Designing a nanobody against a Rieske domain-containing protein from Bergeyella cardium

Target sequence: MSCFPKQYINFNLDLNFPSYNSLQHAGNWLYIDIDGSGTKGVIIYNKGTEFKIYDRNAPHLCPDENTTLEVIRDSSGFNKIHCKKDNSEWLLETGEPLKNTQVPPKTYRYTFENNILTVYN

Starting nanobody, numbered sequentially along the chain: QVQLVESGGGLVQPGGSLRLSCAASGFTFSKLELNWYRQVPGQGLEWVTSISKSGDTFYADSVKGRFTVSRDNPKSTVSLQMNSLKPEDTGVYYCMALVDDGAIKEHWGQGTQVTVSS

Predicted structure:
């Protein structure tokens, strides 16, 4: 998108540390907003077979205070990514658009070695 | 707002000791995970030690047995006792707090210089 921020993504997390420890277990996610994690930070989700790292900027909207993506849990217990600005939704598991958008969240590459998660673009 | 101020650095001979202190303000101290990092000349930033909210401690292999981290929640301070100092411990030591206010964020102090030289 022409107004999507140019992101520099380069950071690592040691998952042995208490703040990050929950990411070792499938089904857990954290919001990370540290140096090298972009303008709104990222969602990191342990899918069990892999990690999913989503930029928290809505991919289809120009950024403002209401376009930061968040994880919500619906009444059926499914976790979704949600944008307050237009109520767009995505499946947390895959990034698949579900509502009010056809563009998946931006994702980032990673390596995972010796319990250190390194995230980059 | 959130502020961390390190103190206690200085010049010391090999084998000597120093005690660093980090004073925190602008947030609830008992809810912080606190960390010490160092920047060694010619190298990048290196994690040294961490102390959890409940007081569990963690150390890099290079300092284990020589350094002790502690926290004093009533005084809003974290301290680093450094014993048996070596020239390779020379660097700028930074206090860092991890804060979860909806996302995990880092807050850094400005650092204190430790020089170990004969």
């Amino acid at each position: 998108m022409s107004c999507f921020p140019k992101q520099y993504i380069n950071f690592n997390l040691d998952l042995n540390f208490p703040s990050y420890n929950s990411l070792q277990h499938a089904g857990n996610w954290l919001y990370i907003d540290i140096d090298g994690s972009g303008t709104k930070g990222v969602i990191i989700y342990n899918k069990g077979t892999e990690f999913k790292i989503y930029d928290r900027n809505a991919p289809h909207l120009c950024p403002d205070e209401n376009t930061t993506l968040e994880v919500i849990r619906d009444s059926s217990g499914f976790n979704k990514i949600h944008c307050k600005k237009d109520n767009s939704e995505w499946l947390l598991e895959t990034g698949e658009p579900l509502k009010n958008t056809q563009v998946p969240p931006k994702t980032y590459r990673y390596t995972f070695e010796n319990n250190i998660l390194t995230v980059y673009n | 707002q959130v502020q961390l101020v390190e103190s206690g650095g200085g010049l010391v001979q090999p084998g000597g000791s120093l005690r660093l202190s980090c004073a925190a303000s602008g947030f609830t101290f008992s809810k912080l995970e606190l960390n010490w990092y160092r920047q060694v000349p010619g190298q990048g930033l290196e994690w040294v030690t961490s102390i959890s909210k409940s007081g569990d401690t963690f150390y890099a292999d290079s300092v284990k047995g020589r350094f002790t981290v502690s926290r004093d929640n009533p005084k809003s301070t974290v301290s680093l006792q450094m014993n048996s100092l070596k020239p390779e411990d020379t660097g700028v030591y930074y206090c860092m707090a991890l804060v979860d206010d909806g996302a995990i964020k880092e807050h850094w102090g400005q650092g204190t210089q430790v020089t170990v030289s004969s």

All structures and effects on binding described here are a model's predictions, and none was measured.

Variant 1. The mutation Ser52→Arg replaced a small CDR2 residue that rested against the target's Pro18. From what the model says, it likely diminished binding greatly. The variant could not be placed reliably on the target, perhaps because a long, charged side chain had no room beside the proline ring. The starting design remained the running best.

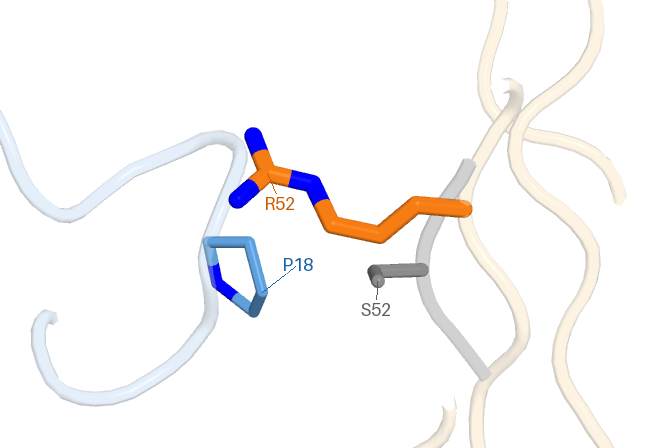
Ser52→Arg beside the target's Pro18, with the old side chain in gray, the new one in orange and target residues in blue. Throughout, dashed lines are the polar contacts of just the one model drawn; the description keeps to bonds found in a majority of the models.

Variant 2. Phe58→Asp exchanged an aromatic CDR2 side chain, also in contact with the target's Pro18, for a short acidic one. Predicted binding was stronger. Asp58 made no lasting contact with the target, but the nanobody's Leu98 now leaned on the target's Phe17. Removing the bulky ring may have let the partners settle differently, although the contacts did not fully explain the gain. This variant became the running best, and Asp58 was carried forward.

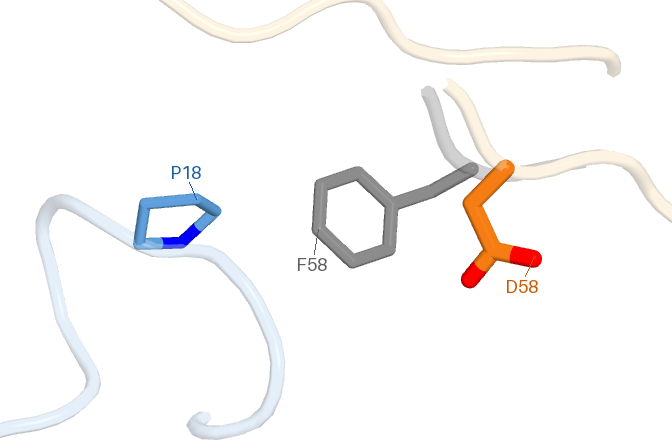
Phe58→Asp, shown with the target's Pro18.

Variant 3. Gly102→Leu added a hydrophobic side chain in CDR3, where the glycine had only grazed the target's Tyr31. The model estimated that this sharply diminished binding, and it found no dependable arrangement of the complex. Glycine permits backbone angles that other residues resist, so the loop may have needed it to take its binding shape.

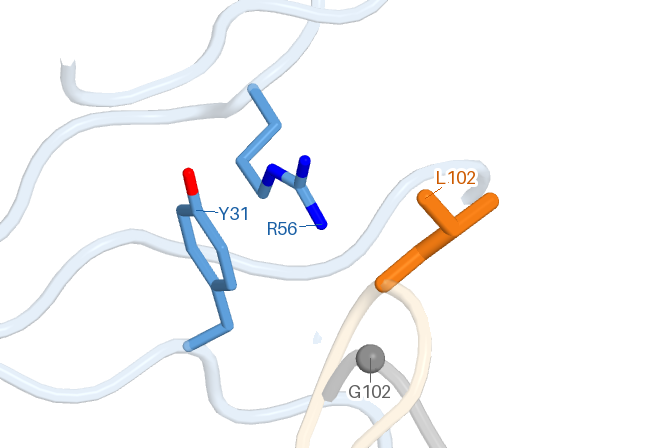
Gly102→Leu, shown with the target's Tyr31 and Arg56.

Variant 4. Ser50→Arg lengthened a CDR2 residue that had lightly brushed the target's Phe17. Going by the model, it likely weakened binding a great deal. Arg50 lay against the target's Phe17 and Pro18, and the nanobody's Glu106 gained a hydrogen bond to the target's Tyr20. The added contacts did not account for the loss, but crowding a large, charged group against nonpolar rings may have cost more than they returned.

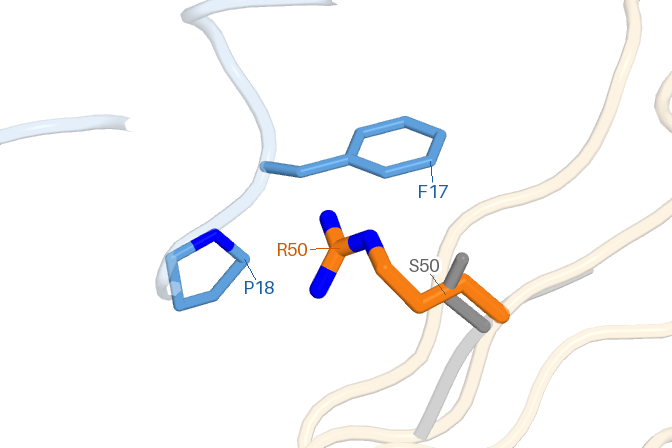
Ser50→Arg, shown with the target's Phe17 and Pro18.

Variant 5. Leu98→Val shortened a CDR3 side chain that sat against the target's Phe17 and Tyr20. Computed binding was weaker. Val98 only skimmed the target's Ser19 and Tyr20, and a new hydrogen bond from the nanobody's Glu106 to that tyrosine did not make up the difference. Valine probably lacked the reach to fill the space beside the aromatic rings.

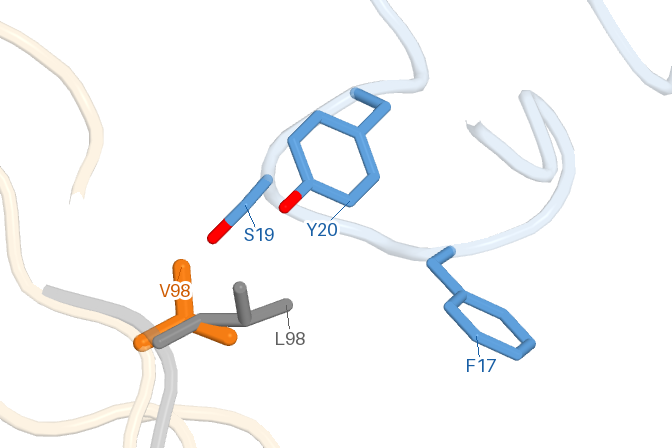
Leu98→Val, shown with the target's Phe17, Ser19 and Tyr20.

Variant 6. Asn35→Gln extended by one methylene a CDR1 side chain at the edge of the target's Phe17. The model estimated a steep drop in binding and gave no trustworthy placement for the nanobody. Since the amide group was preserved, the extra length was the likely problem.

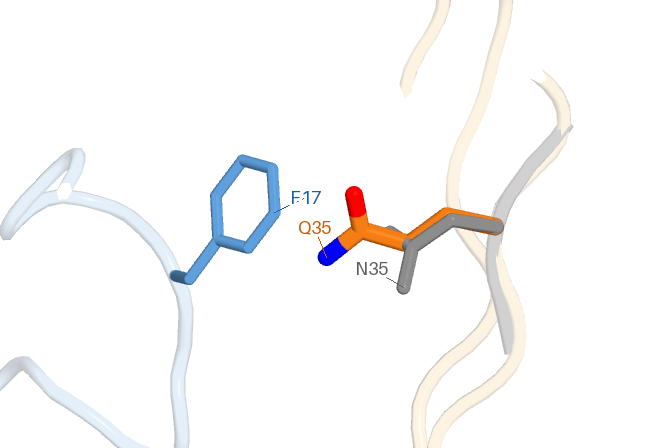
Asn35→Gln laid onto the earlier design's pose, with the target's Phe17.

Variant 7. Gly102→Arg put a long, positively charged side chain on the CDR3 glycine that just reached the target's Tyr31. According to the model, it likely reduced binding severely, and the position of the nanobody became uncertain. Arginine and leucine differ greatly in chemistry, so their shared outcome pointed to added bulk or the loss of glycine's backbone freedom.

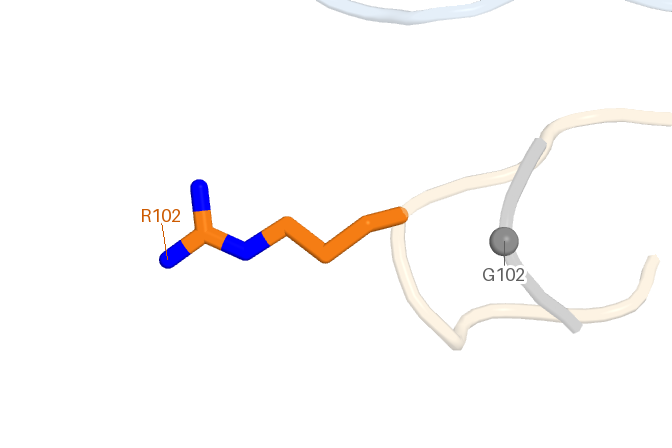
Gly102→Arg laid onto the earlier design's pose, with no target residue near enough to draw.

Variant 8. Ile104→Leu altered the CDR3 residue that nestled among the target's Ser19, Tyr20, Leu30 and Ile32, while its backbone hydrogen-bonded to the backbone of the target's Tyr31 and Asp33. Binding was predicted to be much weaker, with no reliable complex. The two side chains are equal in size, but isoleucine branches closer to the backbone and favors an extended chain. That shape may have both fitted the hydrophobic patch and helped CDR3 pair with the target's strand.

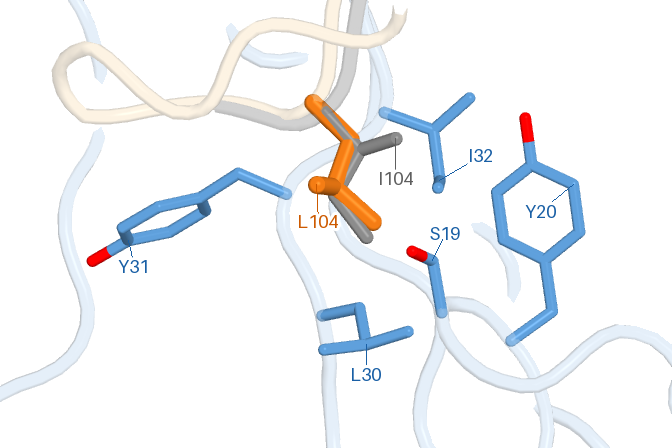
Ile104→Leu, shown with the target's Ser19, Tyr20, Leu30, Tyr31 and Ile32.

Variant 9. Ala103→Gly removed the CDR3 methyl group that lay against the target's Tyr31. The model estimated that this cut binding heavily, and it could not settle on a binding mode. The mutation probably cost a small hydrophobic contact and also loosened the chain right beside the backbone hydrogen bonds of the nanobody's Ile104.

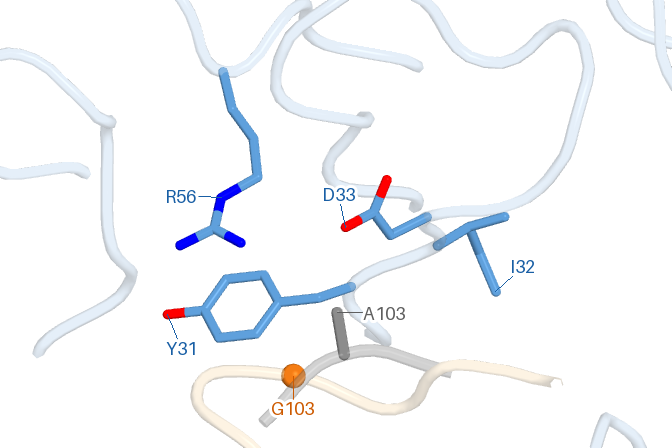
Ala103→Gly, shown with the target's Tyr31, Ile32, Asp33 and Arg56.

Variant 10. Gly102→His introduced a polar ring at the CDR3 position that had made glancing contact with the target's Tyr31. From the model's prediction, it likely diminished binding greatly. No convincing complex emerged. With aliphatic, charged and aromatic replacements faring alike, the shape of the loop seemed to matter more than the chemistry of the side chain.

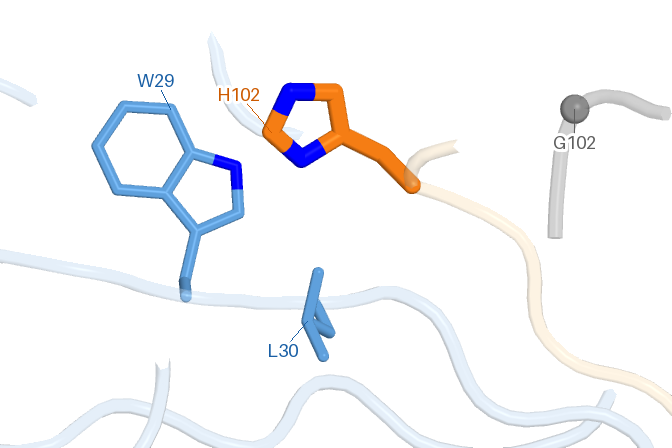
Gly102→His laid onto the earlier design's pose, with the target's Trp29 and Leu30.

Variant 11. Ile104→Asn placed a polar amide where CDR3 met the target's Ser19, Tyr20, Leu30 and Ile32 and paired with the backbone of its Tyr31 and Asp33. Modelled binding was far weaker, and the nanobody had no well-defined position. Asparagine lacks both the hydrophobic surface and the early branching of isoleucine. Taken with the leucine result, this suggested that the site demanded a particular nonpolar shape.

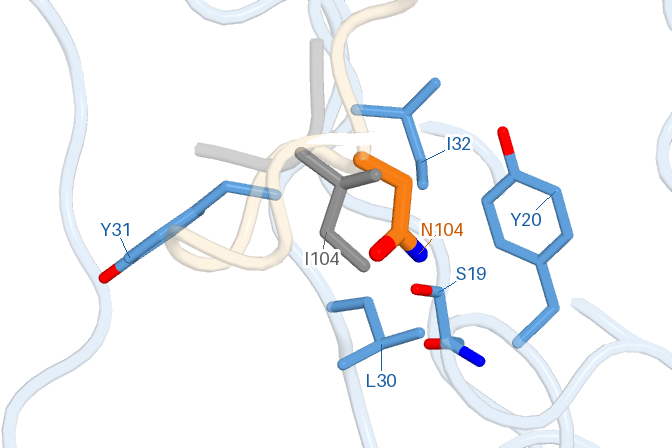
Ile104→Asn laid onto the earlier design's pose, with the target's Ser19, Tyr20, Leu30, Tyr31 and Ile32.

Variant 12. Leu98→Tyr enlarged the CDR3 side chain that touched the target's Phe17 and Tyr20. The model estimated a large loss of binding and could not dock the variant with any certainty. The rigid ring was probably too big for a space that valine had underfilled, leaving leucine as the closest fit of the three.

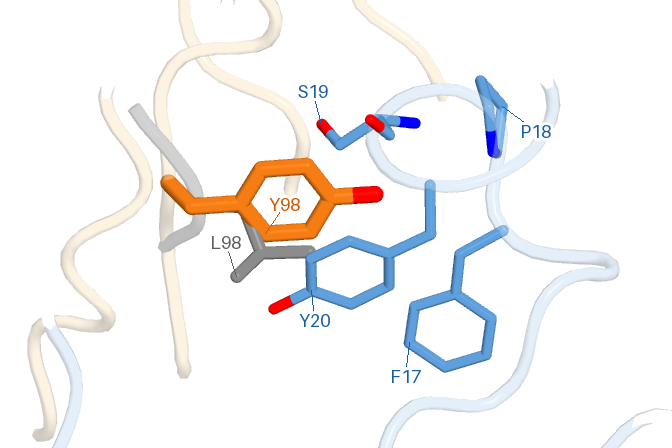
Leu98→Tyr laid onto the earlier design's pose, with the target's Phe17, Pro18, Ser19 and Tyr20.

Variant 13. Lys105→Tyr replaced a CDR3 lysine that, in the running best, lay along the target's Asp33 and formed a salt bridge with it. By the model's account, the mutation likely diminished binding. Tyr105 still touched the aspartate, but the salt bridge was gone, and the nanobody's Ile104 lost its contact with the target's Leu30. The charge pair may have helped to hold this stretch of CDR3 in place.

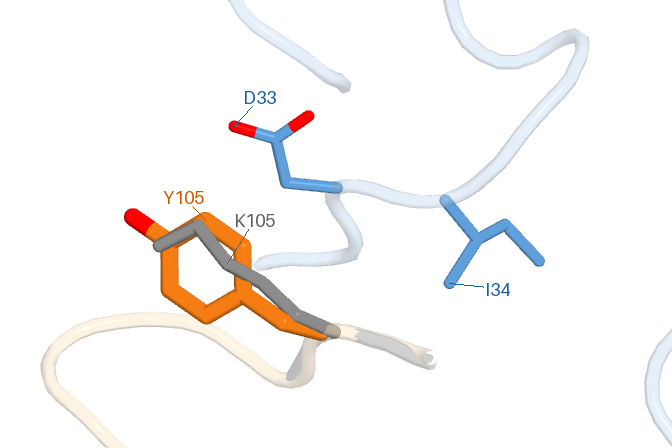
Lys105→Tyr, shown with the target's Asp33 and Ile34.

Variant 14. Glu33→Lys reversed the charge of a CDR1 residue that rested on the target's Pro18 and hydrogen-bonded to both the side chain and the backbone of its Ser19. Binding was expected to be much weaker, and the modelled complex was unreliable. Lysine's amino group donates hydrogen bonds but cannot accept them, so it presumably could not stand in for the carboxylate.

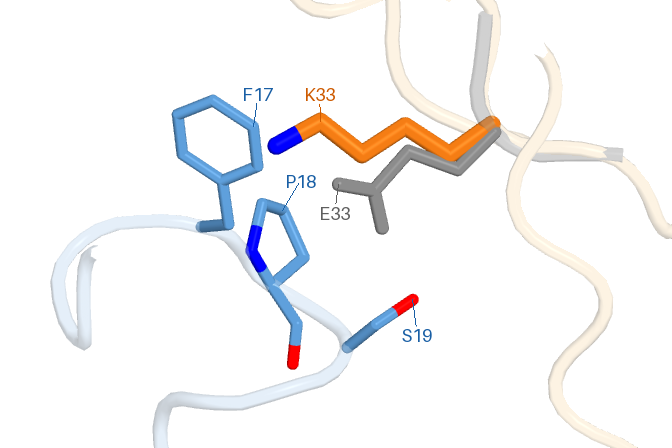
Glu33→Lys laid onto the earlier design's pose, with the target's Phe17, Pro18 and Ser19.

Variant 15. Ala103→Val enlarged the small CDR3 side chain that leaned on the target's Tyr31. The model estimated that this diminished binding substantially. Val103 kept that contact and also reached the target's Asp33, so the contacts alone did not explain the result. A branched nonpolar group may have crowded the aspartate. As glycine had also fared poorly, the position appeared to suit a side chain of alanine's size.

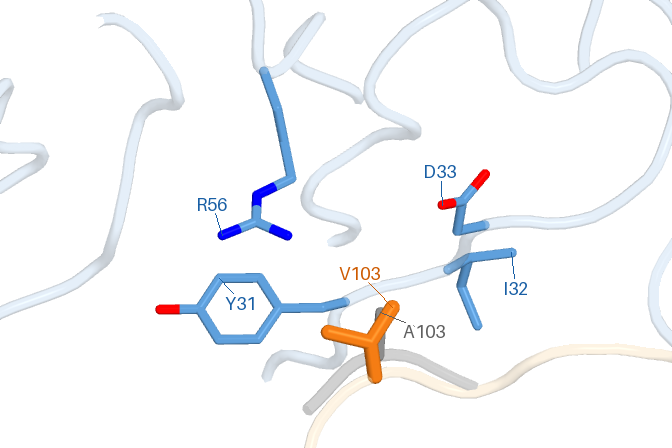
Ala103→Val, shown with the target's Tyr31, Ile32, Asp33 and Arg56.

Variant 16. Glu33→Gln kept the shape but removed the charge of the CDR1 residue that touched the target's Pro18 and hydrogen-bonded to its Ser19. From what the model says, it likely weakened binding severely, and no credible placement was found. Together with the lysine result, this implied a need for the carboxylate itself. The target's Ser19 lies near the start of a short helix, where exposed backbone NH groups tend to welcome a negatively charged acceptor.

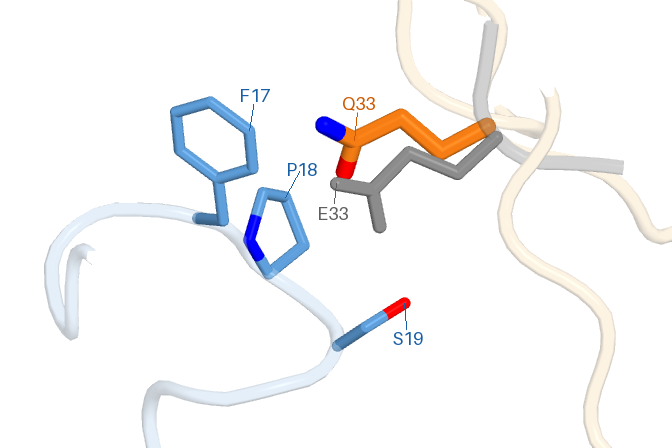
Glu33→Gln laid onto the earlier design's pose, with the target's Phe17, Pro18 and Ser19.

Variant 17. Ser50→Asn modestly enlarged the CDR2 residue that brushed the target's Phe17. Predicted binding was much stronger. Asn50 itself only grazed the target's Phe17 and Pro18, but its neighbors drew closer: the nanobody's Glu33 pressed against Ser19, its Asn35 against Phe17 and its Ser52 against Pro18, while its Leu98 gave up contact with Phe17. A compact, neutral amide may have organized this surface where arginine had crowded it. The variant became the running best, carrying Asn50 along with Asp58.

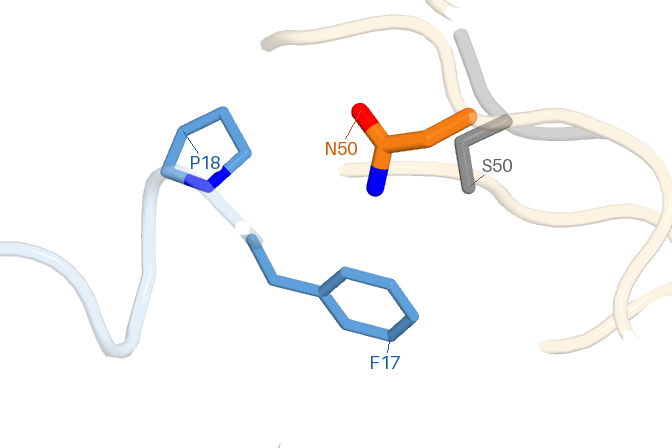
Ser50→Asn, shown with the target's Phe17 and Pro18.

Variant 18. Asn35→Arg placed a long, basic side chain at the CDR1 position that now sat firmly against the target's Phe17. The model estimated that binding fell sharply. Arg35 found no stable contact with the target. The nanobody's Glu33 also stopped pressing against the target's Ser19, and its Leu98 came away from both Ser19 and Tyr20. As with glutamine, the longer side chain probably did not fit, and here it seemed to disturb its neighbors.

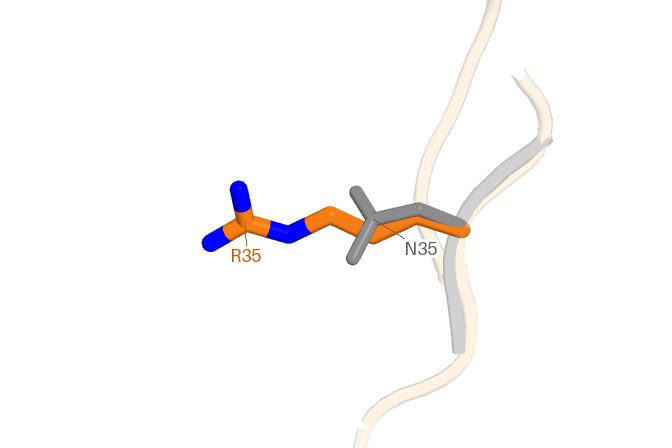
Asn35→Arg with the previous binder laid onto the new pose, and no target residue near enough to draw.

Variant 19. Gly102→Pro stiffened CDR3 at a glycine that, in the running best, lightly touched the target's Tyr31 and Arg56. Judging by the model, it likely diminished binding. Pro102 kept only the faint contact with Tyr31. The penalty was milder than for the other replacements here, though it came in a design that already had Asn50. Proline's compact ring may have been easier to accommodate while still restricting the backbone.

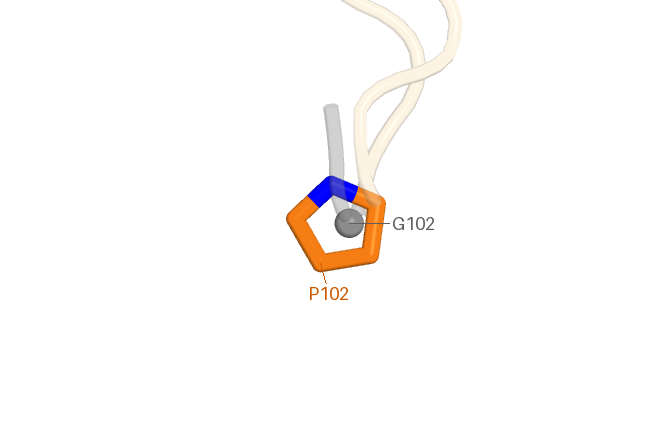
Gly102→Pro, with no target residue near enough to draw.

The best design overall was variant 17, which combined Ser50→Asn + Phe58→Asp. It was predicted to bind much more strongly than the starting nanobody, and the model was confident in its interface.

Final sequence: QVQLVESGGGLVQPGGSLRLSCAASGFTFSKLELNWYRQVPGQGLEWVTNISKSGDTDYADSVKGRFTVSRDNPKSTVSLQMNSLKPEDTGVYYCMALVDDGAIKEHWGQGTQVTVSS

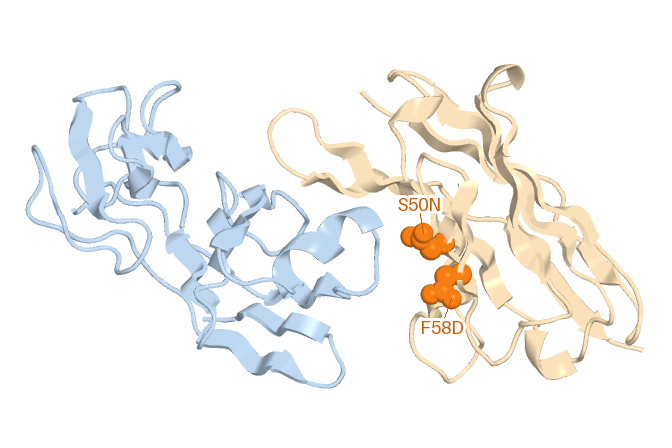
The whole final complex, with the target in pale blue, the nanobody in pale orange and the mutated Asn50 and Asp58 side chains as orange spheres.

The predictions favored a binder that engaged two neighboring parts of this target. Along the strand and loop from the target's Leu30 to Ile34, they favored keeping CDR3 as it was. The nanobody's Ile104 supplied backbone pairing and a closely fitting hydrophobic side chain, flanked by a small Ala103 against the target's Tyr31 and a positive Lys105 beside its Asp33. Glycine was preferred at binder position 102, apparently for the shape of the loop.

Around the target's Phe17 to Tyr20, the predictions favored a carboxylate at binder position 33 for hydrogen bonding to Ser19, and a medium-sized leucine at 98 against Tyr20. Compact polar residues suited the surface facing Phe17 and Pro18, namely the nanobody's Asn35, Asn50 and Ser52, and aspartate was preferred to phenylalanine at 58. The nanobody's Trp47 and Glu106 touched the target's Phe17 and Ile34, respectively, but were never varied.

The changes to avoid, by these predictions, were long side chains at binder positions 35, 50 and 52, loss of the charge at 33 or 105, and departures from the original size and shape at 98 and 102 to 104, even conservative ones. Both predicted gains came from CDR2 residues that ended up with little direct contact, so a mutation was best judged by the fit of the whole interface around it.